The surface of gastrotropin that this antibody Fv covers spans a helical region and the neighbouring strands and loops. It mixes hydrophobic side chains, exposed backbone at glycines, and charged residues, several of them lysines.

The target sequence is: AFTGKFEMESEKNYDEFMKLLGLPSDVVEKSRNIKIVTEIKQDGQDFTWSHHYSGGQIMTNKFTIGKESEIQTFGGKKFKAVVNMEGGKVVANFPNYQHTSEIKGDKLVEVSSIGGVTYERVSKRLA

The starting design is: VH: QVQLQESGPGLVKPSQTLSLTCSFSGFSLTGLLVEVGWIRQPSGKGLEWLAYINSADETDYNPSLKSRLTISKDTSKNQVSLKITSVTAADTAVYFCARSFFNLTAYWGQGTLVTVSS VL: DIQMTQSTSSLSASVGDRVTITCRASQRVGFFLAWYQQKPGKAVKLLIYYLNFRLSGVPSRFSGSGSGTDYTLTISSLQQEDFATYFCQQRNDLPLTFGQGTKLEIK

Predicted starting complex, target first:
Amino acid sequence: AFTGKFEMESEKNYDEFMKLLGLPSDVVEKSRNIKIVTEIKQDGQDFTWSHHYSGGQIMTNKFTIGKESEIQTFGGKKFKAVVNMEGGKVVANFPNYQHTSEIKGDKLVEVSSIGGVTYERVSKRLA
Amino acid sequence: QVQLQESGPGLVKPSQTLSLTCSFSGFSLTGLLVEVGWIRQPSGKGLEWLAYINSADETDYNPSLKSRLTISKDTSKNQVSLKITSVTAADTAVYFCARSFFNLTAYWGQGTLVTVSS
Amino acid sequence: DIQMTQSTSSLSASVGDRVTITCRASQRVGFFLAWYQQKPGKAVKLLIYYLNFRLSGVPSRFSGSGSGTDYTLTISSLQQEDFATYFCQQRNDLPLTFGQGTKLEIK
Repeated sequence: AFTGKFEMESEKNYDEFMKLLGLPSDVVEKSRNIKIVTEIKQDGQDFTWSHHYSGGQIMTNKFTIGKESEIQTFGGKKFKAVVNMEGGKVVANFPNYQHTSEIKGDKLVEVSSIGGVTYERVSKRLA
Repeated sequence: QVQLQESGPGLVKPSQTLSLTCSFSGFSLTGLLVEVGWIRQPSGKGLEWLAYINSADETDYNPSLKSRLTISKDTSKNQVSLKITSVTAADTAVYFCARSFFNLTAYWGQGTLVTVSS
Repeated sequence: DIQMTQSTSSLSASVGDRVTITCRASQRVGFFLAWYQQKPGKAVKLLIYYLNFRLSGVPSRFSGSGSGTDYTLTISSLQQEDFATYFCQQRNDLPLTFGQGTKLEIK
């Protein structure tokens, strides 16, 4: 199950991915040093997915697998999407963008893909 | 350096269509989260967001004005345009072009005054 | 629509004063709040984003804070160049909405 707390321990391809998003360099640099703790509560098909940032900010999304939900992203913009479970992965598809999350051993592996460029974040389970 | 410059008619008569053009430099509208758009300020009043457009022609409009607004871009000229149909005195304002990324409006033009008067 | 209210339209202060400008949202906007500075004849300037992050190049005397539906911009030691109008903006929901502005006048 996805339920647990996970602390970010490594990431791949941050700079290339953020450049594709068009974020200002100030935001990219400030975001590089932020530590993320991801807290997930899974109750069947219902998820509460919270990101706790080292600056004290918390962003929480709630969704039900297979049902349309409103997802708020790191820039604040909200999208309606259907989040699915595919082969043990939580998968969110948007135009030109895909996000997947899976549990591998005791780690949470998140992959974001856009235009052939991927960003990977690996987080170690704390609880 | 990022620069945005508004161009508009100055004076427009009621019921006509107001057309505005933003010419920008120092960036291209290429990032998926980068938007260019319009914010206005009636005299002595606050700022009102009107519309943004991104590199993929995805648009967001202020719903209170959506029926009268059209935003478009010409990527080859680094220009974004706004039309407001059926103008009234309530449309008299300074109009600002701005570059945004995901609703963060970091770069603004100087603004251009448009007066709606018969 | 989320309404942003700056109940003080004008505020007078002297150079060196600590100034606080307030903004109230009709509902929680979390950290999706920004502050802007507007001077006559100049482009609008972004000062603070994500509630309390200062944009590069903005003097350290500017800071943002807030909780619930109440948000503040603080200028810790007012300088002559800080005479301007200040707007808050929420970025949590469309339509994007701004406060009415608070004009800061130097005594």

All structures and outcomes here are computed predictions, and none comes from a laboratory measurement. Binder residues carry VH or VL, and those without a chain name belong to the target. Numbering runs sequentially along each chain, not by an antibody scheme. Each round builds on the incumbent, the best design so far, and its replacements are kept only if the result ranks better.

## Round 1: VH D60W

What does VH D60W, in CDR-H2, do to the design? Predicted binding is reduced. The aspartate forms a salt bridge with K77, whereas the tryptophan lies against K77 and F79, and contacts with L21, Q72 and I114 are lost elsewhere. The bulky ring may unsettle the surrounding fit.

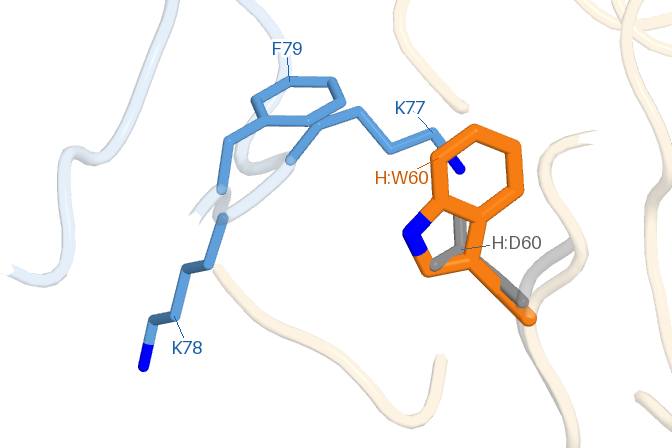
VH D60W beside K77, K78 and F79, with the old binder laid onto the new pose, the old side chain gray, the new one orange and target residues blue. Each close-up shows one of several predicted models, with close polar atoms joined by dashes; only those that persist from model to model count as bonds in the text.

## Round 2: VL F32Y, R54W, N92Q

How do VL F32Y, VL R54W and VL N92Q, one in each light-chain CDR, fare together? The ranking is about the same. The tyrosine retains the ring's contacts with Q72, G75 and G76 and adds M59. VL 54 bonds to K30 through its backbone with either side chain, while VL 92 trades a hydrogen bond to Q72 for a backbone bond to K78.

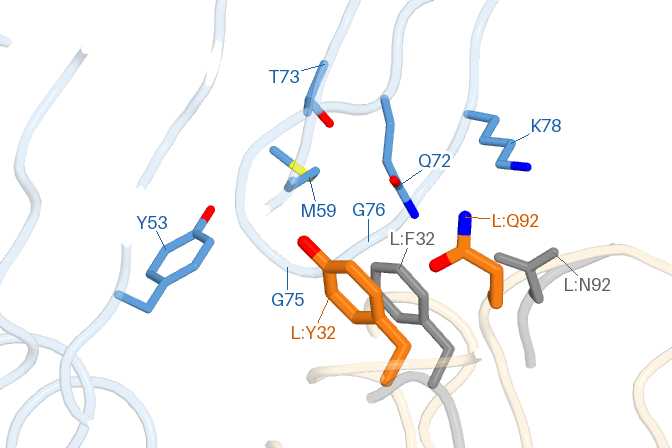
VL F32Y and VL N92Q near M59, Q72, G75, G76 and K78.

## Round 3: VH F102E

What if VH F102E puts an acid into CDR-H3? Predicted binding is essentially unchanged. The glutamate touches G75 as the ring did, reaches K77, and hydrogen-bonds to T73 and the G75 backbone. Loss of the salt bridge between VL D93 and K78 may offset these gains.

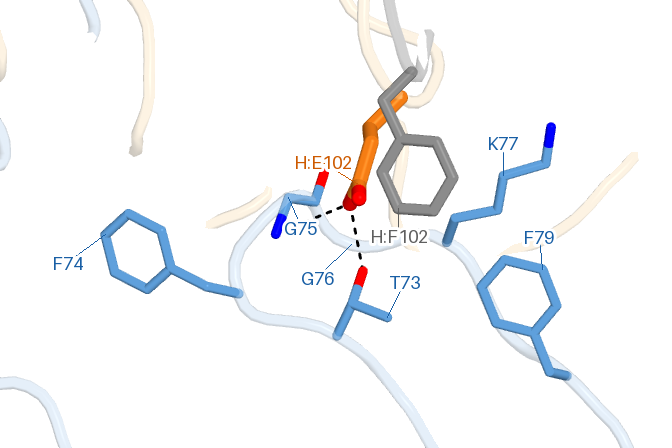
VH F102E with T73, G75 and K77.

## Round 4: VL Y50W

Does the larger ring of VL Y50W matter in CDR-L2? The design ranks level with the incumbent. The tyrosine's hydrogen bond to the F74 backbone gives way to packing against F74 and a backbone bond to Q57, apparently an even exchange.

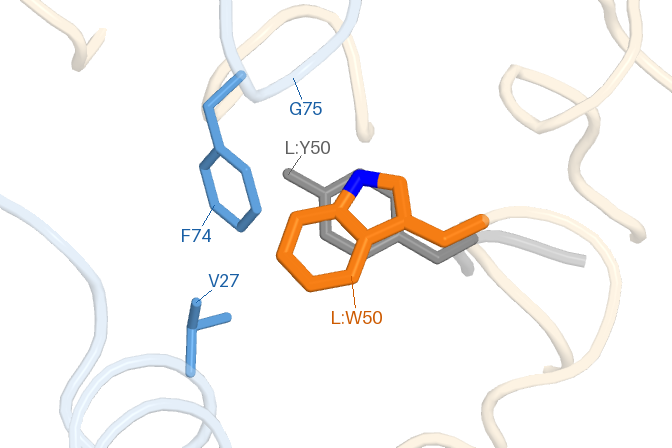
VL Y50W with V27, F74 and G75.

## Round 5: VH D60E

What follows when VH D60E lengthens the CDR-H2 acid by one carbon? The modelled interaction holds steady. The K77 salt bridge disappears and the glutamate finds no lasting partner, while VH N103 gains a bond to the G75 backbone. Losing that bridge alone therefore seems unlikely to explain round 1.

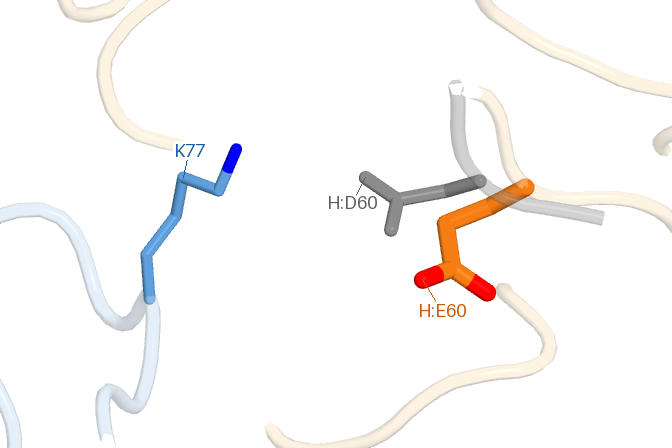
VH D60E and the target's K77.

## Round 6: VL F32Q

How does CDR-L1 respond to VL F32Q? The modelled interaction gets weaker. Phenylalanine covers Q72, G75 and G76; glutamine keeps only G76 and adds a hydrogen bond to the F74 backbone. Glycines leave backbone exposed, and a flat ring probably covers it better than a flexible amide does.

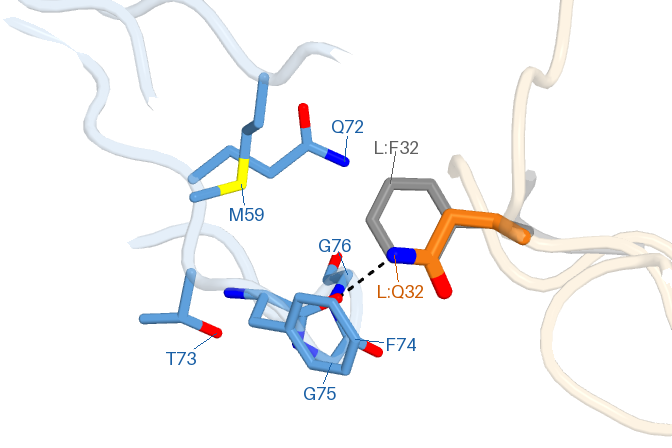
VL F32Q with Q72, F74, G75 and G76.

## Round 7: VL F32L, N52S, F53L

What about VL F32L combined with VL N52S and VL F53L in CDR-L2? This design ranks worse. VL L32 touches M59 and G76 but gives up Q72 and G75, while the other two positions only graze the target before and after. The lost ring at VL 32 is a plausible cause, though this round does not isolate it.

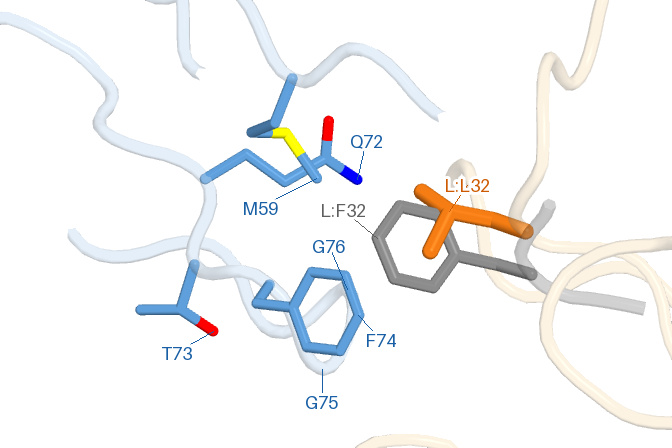
VL F32L with M59, Q72, G75 and G76.

## Round 8: VH G31K

What comes of adding a side chain in CDR-H1 with VH G31K? There is no real change in predicted binding. Glycine only brushes L20, L21 and G22. Lysine rests against G22, but its charge finds no partner, which may be why it adds little.

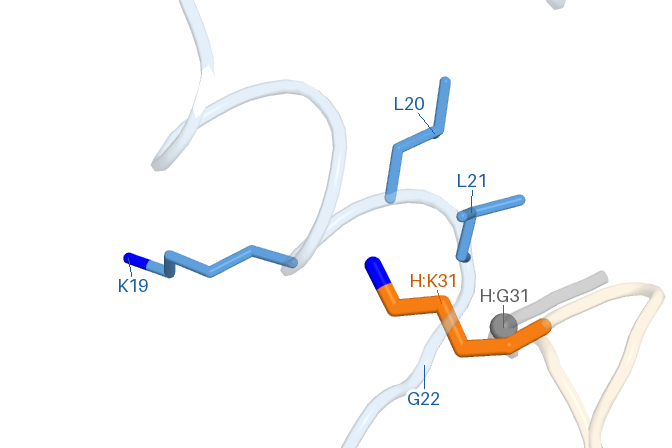
VH G31K beside K19, L20, L21 and G22.

## Round 9: VL N92Q

How does VL N92Q in CDR-L3 do alone? It ranks about equal to the incumbent. The longer amide preserves the hydrogen bond to Q72, and its backbone bonds to K78. Elsewhere VH D60 loses its salt bridge and VL F32 leaves G75, so gains and losses may cancel.

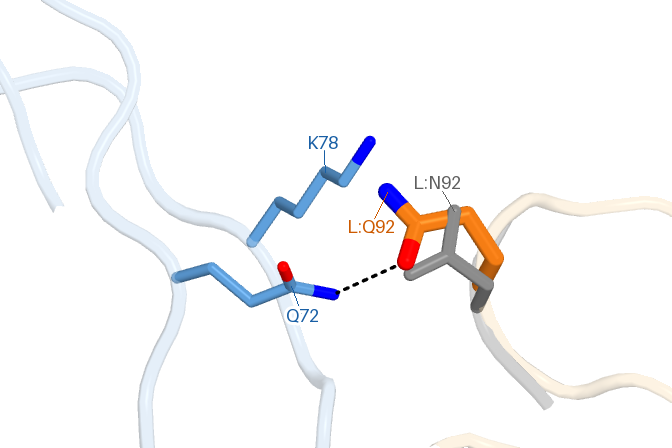
VL N92Q with Q72 and K78.

## Round 10: VH N103W

Does extra bulk in CDR-H3, from VH N103W, make a difference? Predicted binding stays much as it was. Asparagine scarcely reaches K77, whereas tryptophan lies against both G76 and K77. The VL D93 bridge to K78 is lost, perhaps cancelling the added packing.

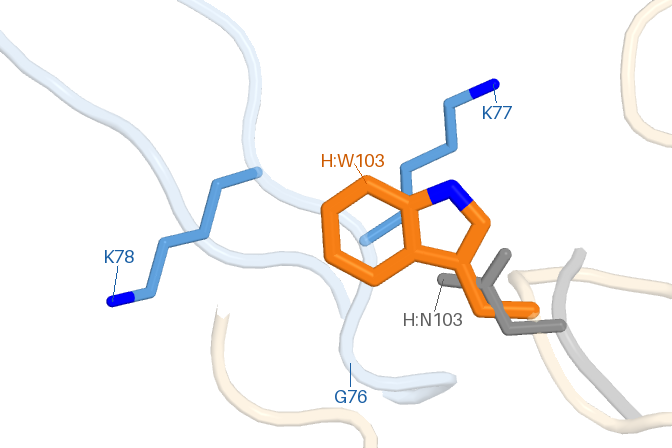
VH N103W with G76, K77 and K78.

## Round 11: VH F102Y, VL Y49W, Y50M

What happens when VH F102Y joins the framework replacement VL Y49W and its neighbour VL Y50M? The ranking hardly moves. VH Y102 extends from G75 to T73, K77 and F79. VL W49 keeps V27 and exchanges a hydrogen bond to D26 for contact with K30 and F74, and VL M50 touches F74 without the former backbone bond. Packing seems merely to compensate for lost polar contacts.

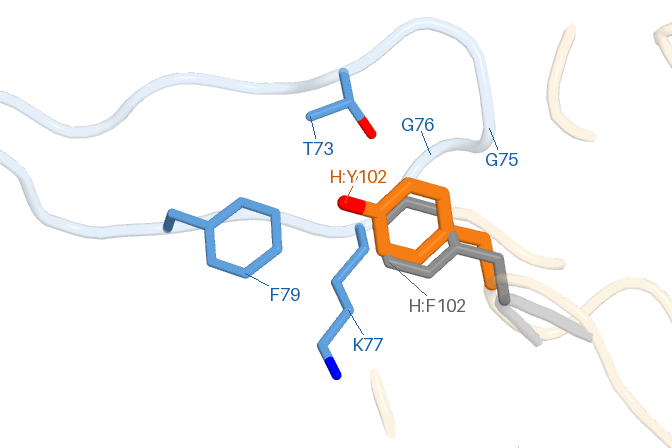
VH F102Y with T73, G75, K77 and F79.

## Round 12: VH L32N, L104A, VL R91N

Where do VH L32N in CDR-H1, VH L104A in CDR-H3 and VL R91N in CDR-L3 leave the design? The modelled interaction is about as strong as before. VH 32 swaps hydrophobic contact with I114 for hydrogen bonds to P95 and N96, and VH 104 loses a marginal touch on V27. VL N91 bonds to the G75 backbone as arginine did, suggesting that the charge is dispensable.

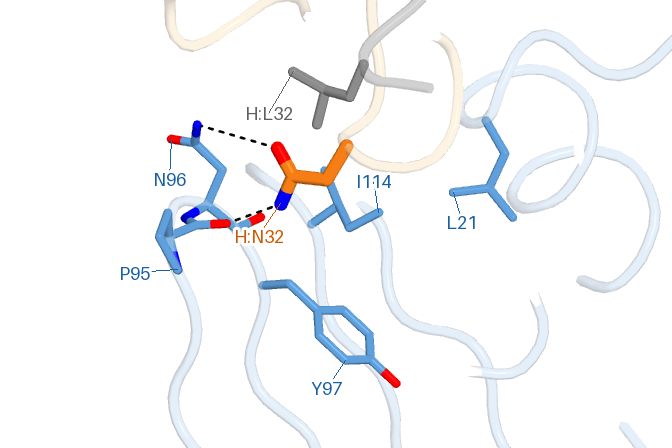
VH L32N with P95, N96 and I114.

## Round 13: VH G31F, D60Q, VL Y50L

And if VH G31F, VH D60Q and VL Y50L alter three loops at once? Predicted binding is effectively unchanged. VH F31 settles against L20, which glycine only skimmed, and VH Q60 forfeits the K77 salt bridge. VL L50 behaves like the earlier tryptophan, replacing the F74 hydrogen bond with packing and a backbone bond to Q57.

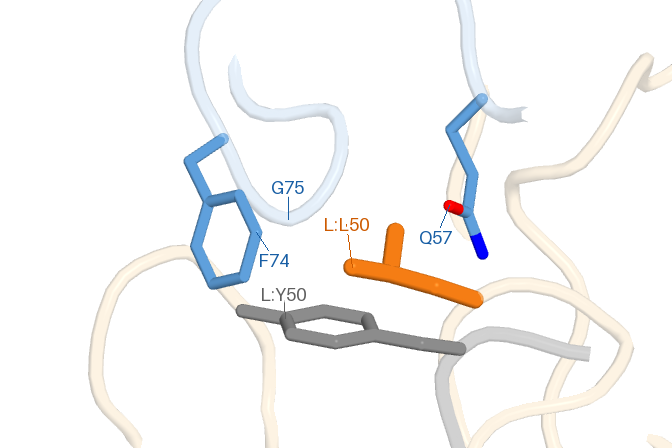
VL Y50L with Q57, F74 and G75.

## Round 14: VH G31K, VL L55F, R91T

What does VH G31K do alongside VL L55F in CDR-L2 and VL R91T in CDR-L3? The design ranks far better and becomes the incumbent, carrying all three forward. VH K31 touches G22 and now hydrogen-bonds to the K19 backbone, while VL Y50 gains a bond to the G75 backbone. Yet VL F55 largely loses the leucine's contact with D26, and VL T91 drops the arginine's bond to G75.

These contacts do not explain so large a gain. Since VH G31K alone made no difference, the credit belongs to the combination.

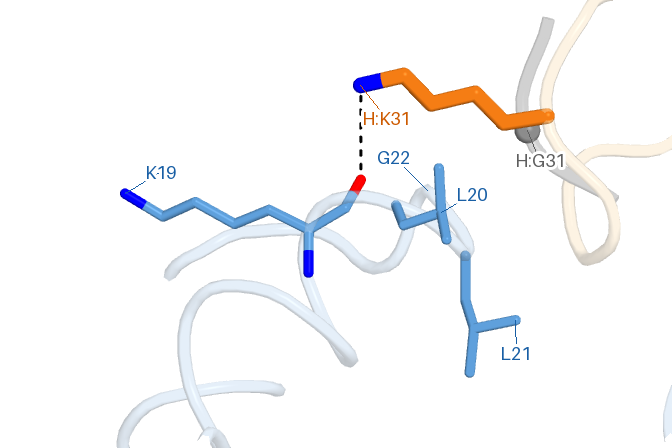
VH G31K with K19, L20, L21 and G22.

## Round 15: VL N52Y

How does this incumbent take VL N52Y in CDR-L2? Its ranking barely shifts. Asparagine only grazes Q57, whereas tyrosine is long enough to hydrogen-bond to the S54 backbone. The recently gained bonds to K19 and G75 disappear, possibly evening the balance.

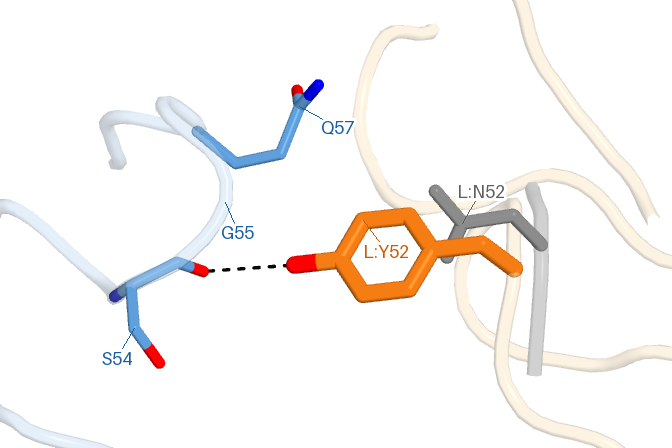
VL N52Y with S54, G55 and Q57.

## Round 16: VL N52Q

Is VL N52Q any different? Again, predicted binding is unchanged. The faint contact with Q57 gives way to no stable contact at all, which suggests that this peripheral position contributes little.

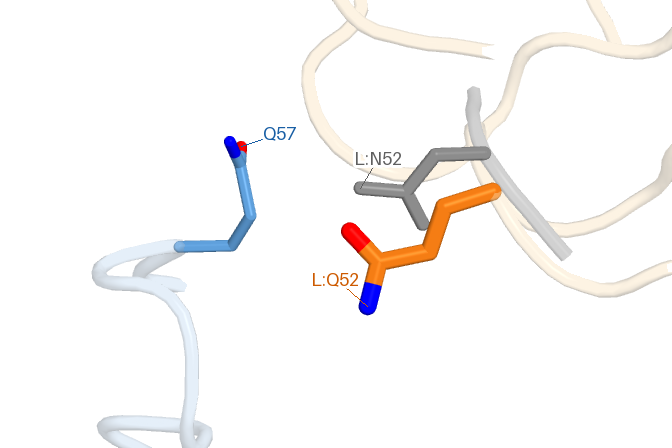
VL N52Q and the target's Q57.

## Round 17: VL N92F

What if VL N92F trades the CDR-L3 amide for a ring? Predicted binding is slightly improved, and the replacement is kept. The hydrogen bond to Q72 goes, and phenylalanine lies against Q57 and M59. Covering this strand surface may be worth a little more than the bond that either amide offers, although VH N103 and VL R28 also gain bonds to the backbone of G75 and G55, respectively.

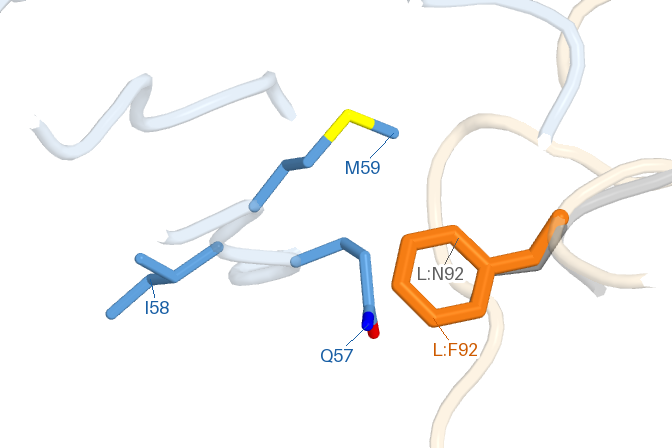
VL N92F with Q57, I58 and M59, the old binder laid onto the new pose.

## Round 18: VH F102L, VL F32L, R54Q

How do VH F102L, VL F32L and VL R54Q fare as a set? The modelled interaction weakens, so the incumbent stays. By now VH F102 sits against L23 and F74, and VL F32 against Y53, Q57 and F74. VH L102 instead touches L23 and G75, VL L32 shifts to G75 and G76, and VL 54 keeps its backbone bond to K30. Losing both rings around F74 is a likely cause, though the effects cannot be separated.

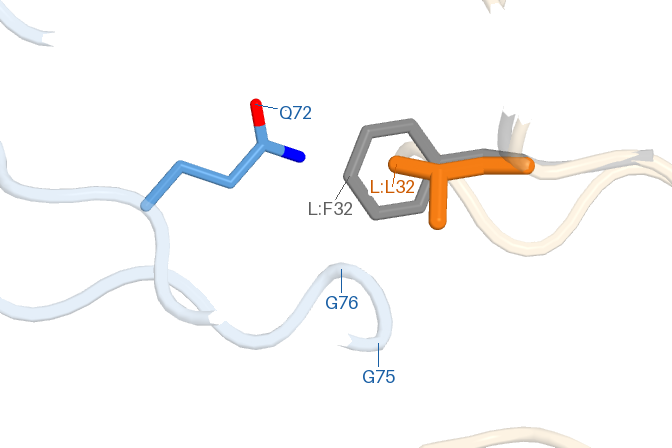
VL F32L with Q72, G75 and G76, the old binder laid onto the new pose.

## Round 19: VL F53E

What does a negative charge in CDR-L2, from VL F53E, bring? The design ranks better and becomes the incumbent. Phenylalanine lies against K30 and I34; glutamate gives up I34 but stays against K30 and forms a salt bridge with it. The acid probably suits this lysine because it meets both the hydrocarbon stem and the charged tip.

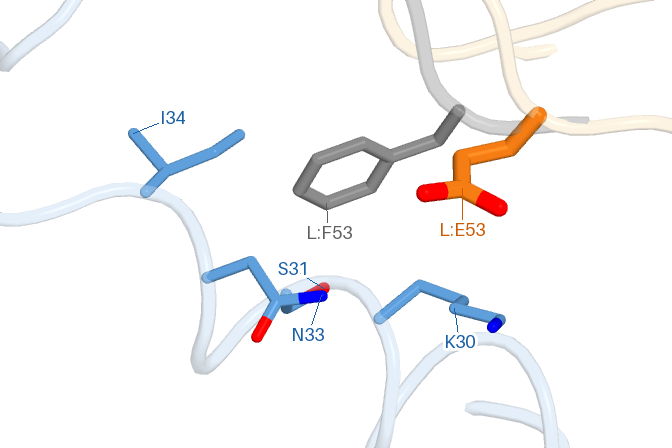
VL F53E with K30, S31, N33 and I34.

## The final design

The best design comes from round 19 and ranks far better than the start. It carries VH G31K with VL F53E, VL L55F, VL R91T and VL N92F, and its interface is predicted with confidence.

Its sequence is: VH: QVQLQESGPGLVKPSQTLSLTCSFSGFSLTKLLVEVGWIRQPSGKGLEWLAYINSADETDYNPSLKSRLTISKDTSKNQVSLKITSVTAADTAVYFCARSFFNLTAYWGQGTLVTVSS VL: DIQMTQSTSSLSASVGDRVTITCRASQRVGFFLAWYQQKPGKAVKLLIYYLNERFSGVPSRFSGSGSGTDYTLTISSLQQEDFATYFCQQTFDLPLTFGQGTKLEIK

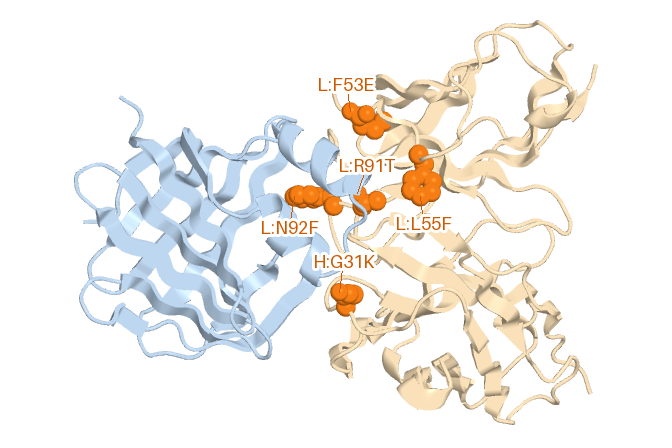
The whole final complex, with the target pale blue, the binder pale orange and the side chains that differ from the start as orange spheres.

What, then, does gastrotropin want from a binder? The predictions favor an aromatic centre. VH F101 and VH F102 cover L23, P24, V27 and F74, VL F32 and VL F92 meet Y53 and Q57, and VL Y49 and VL Y50 lie along the helix at V27 and K30.

Around that centre they favor an acid at VL 53, facing K30. VH E35 and VH D60 similarly pair with K77, although the latter bridge appears dispensable. CDR-H1 holds L21 through the backbone of VH L32 and VH L33, and VH K31, VL F55 and VL T91 are best retained as a set.

The predictions argue against tryptophan at VH 60 and against removing the ring at VL 32, since every design without it ranks worse. They give little reason to add bulk for its own sake, as larger side chains at VH 103, VL 50 and VL 52 make new contacts without improving predicted binding.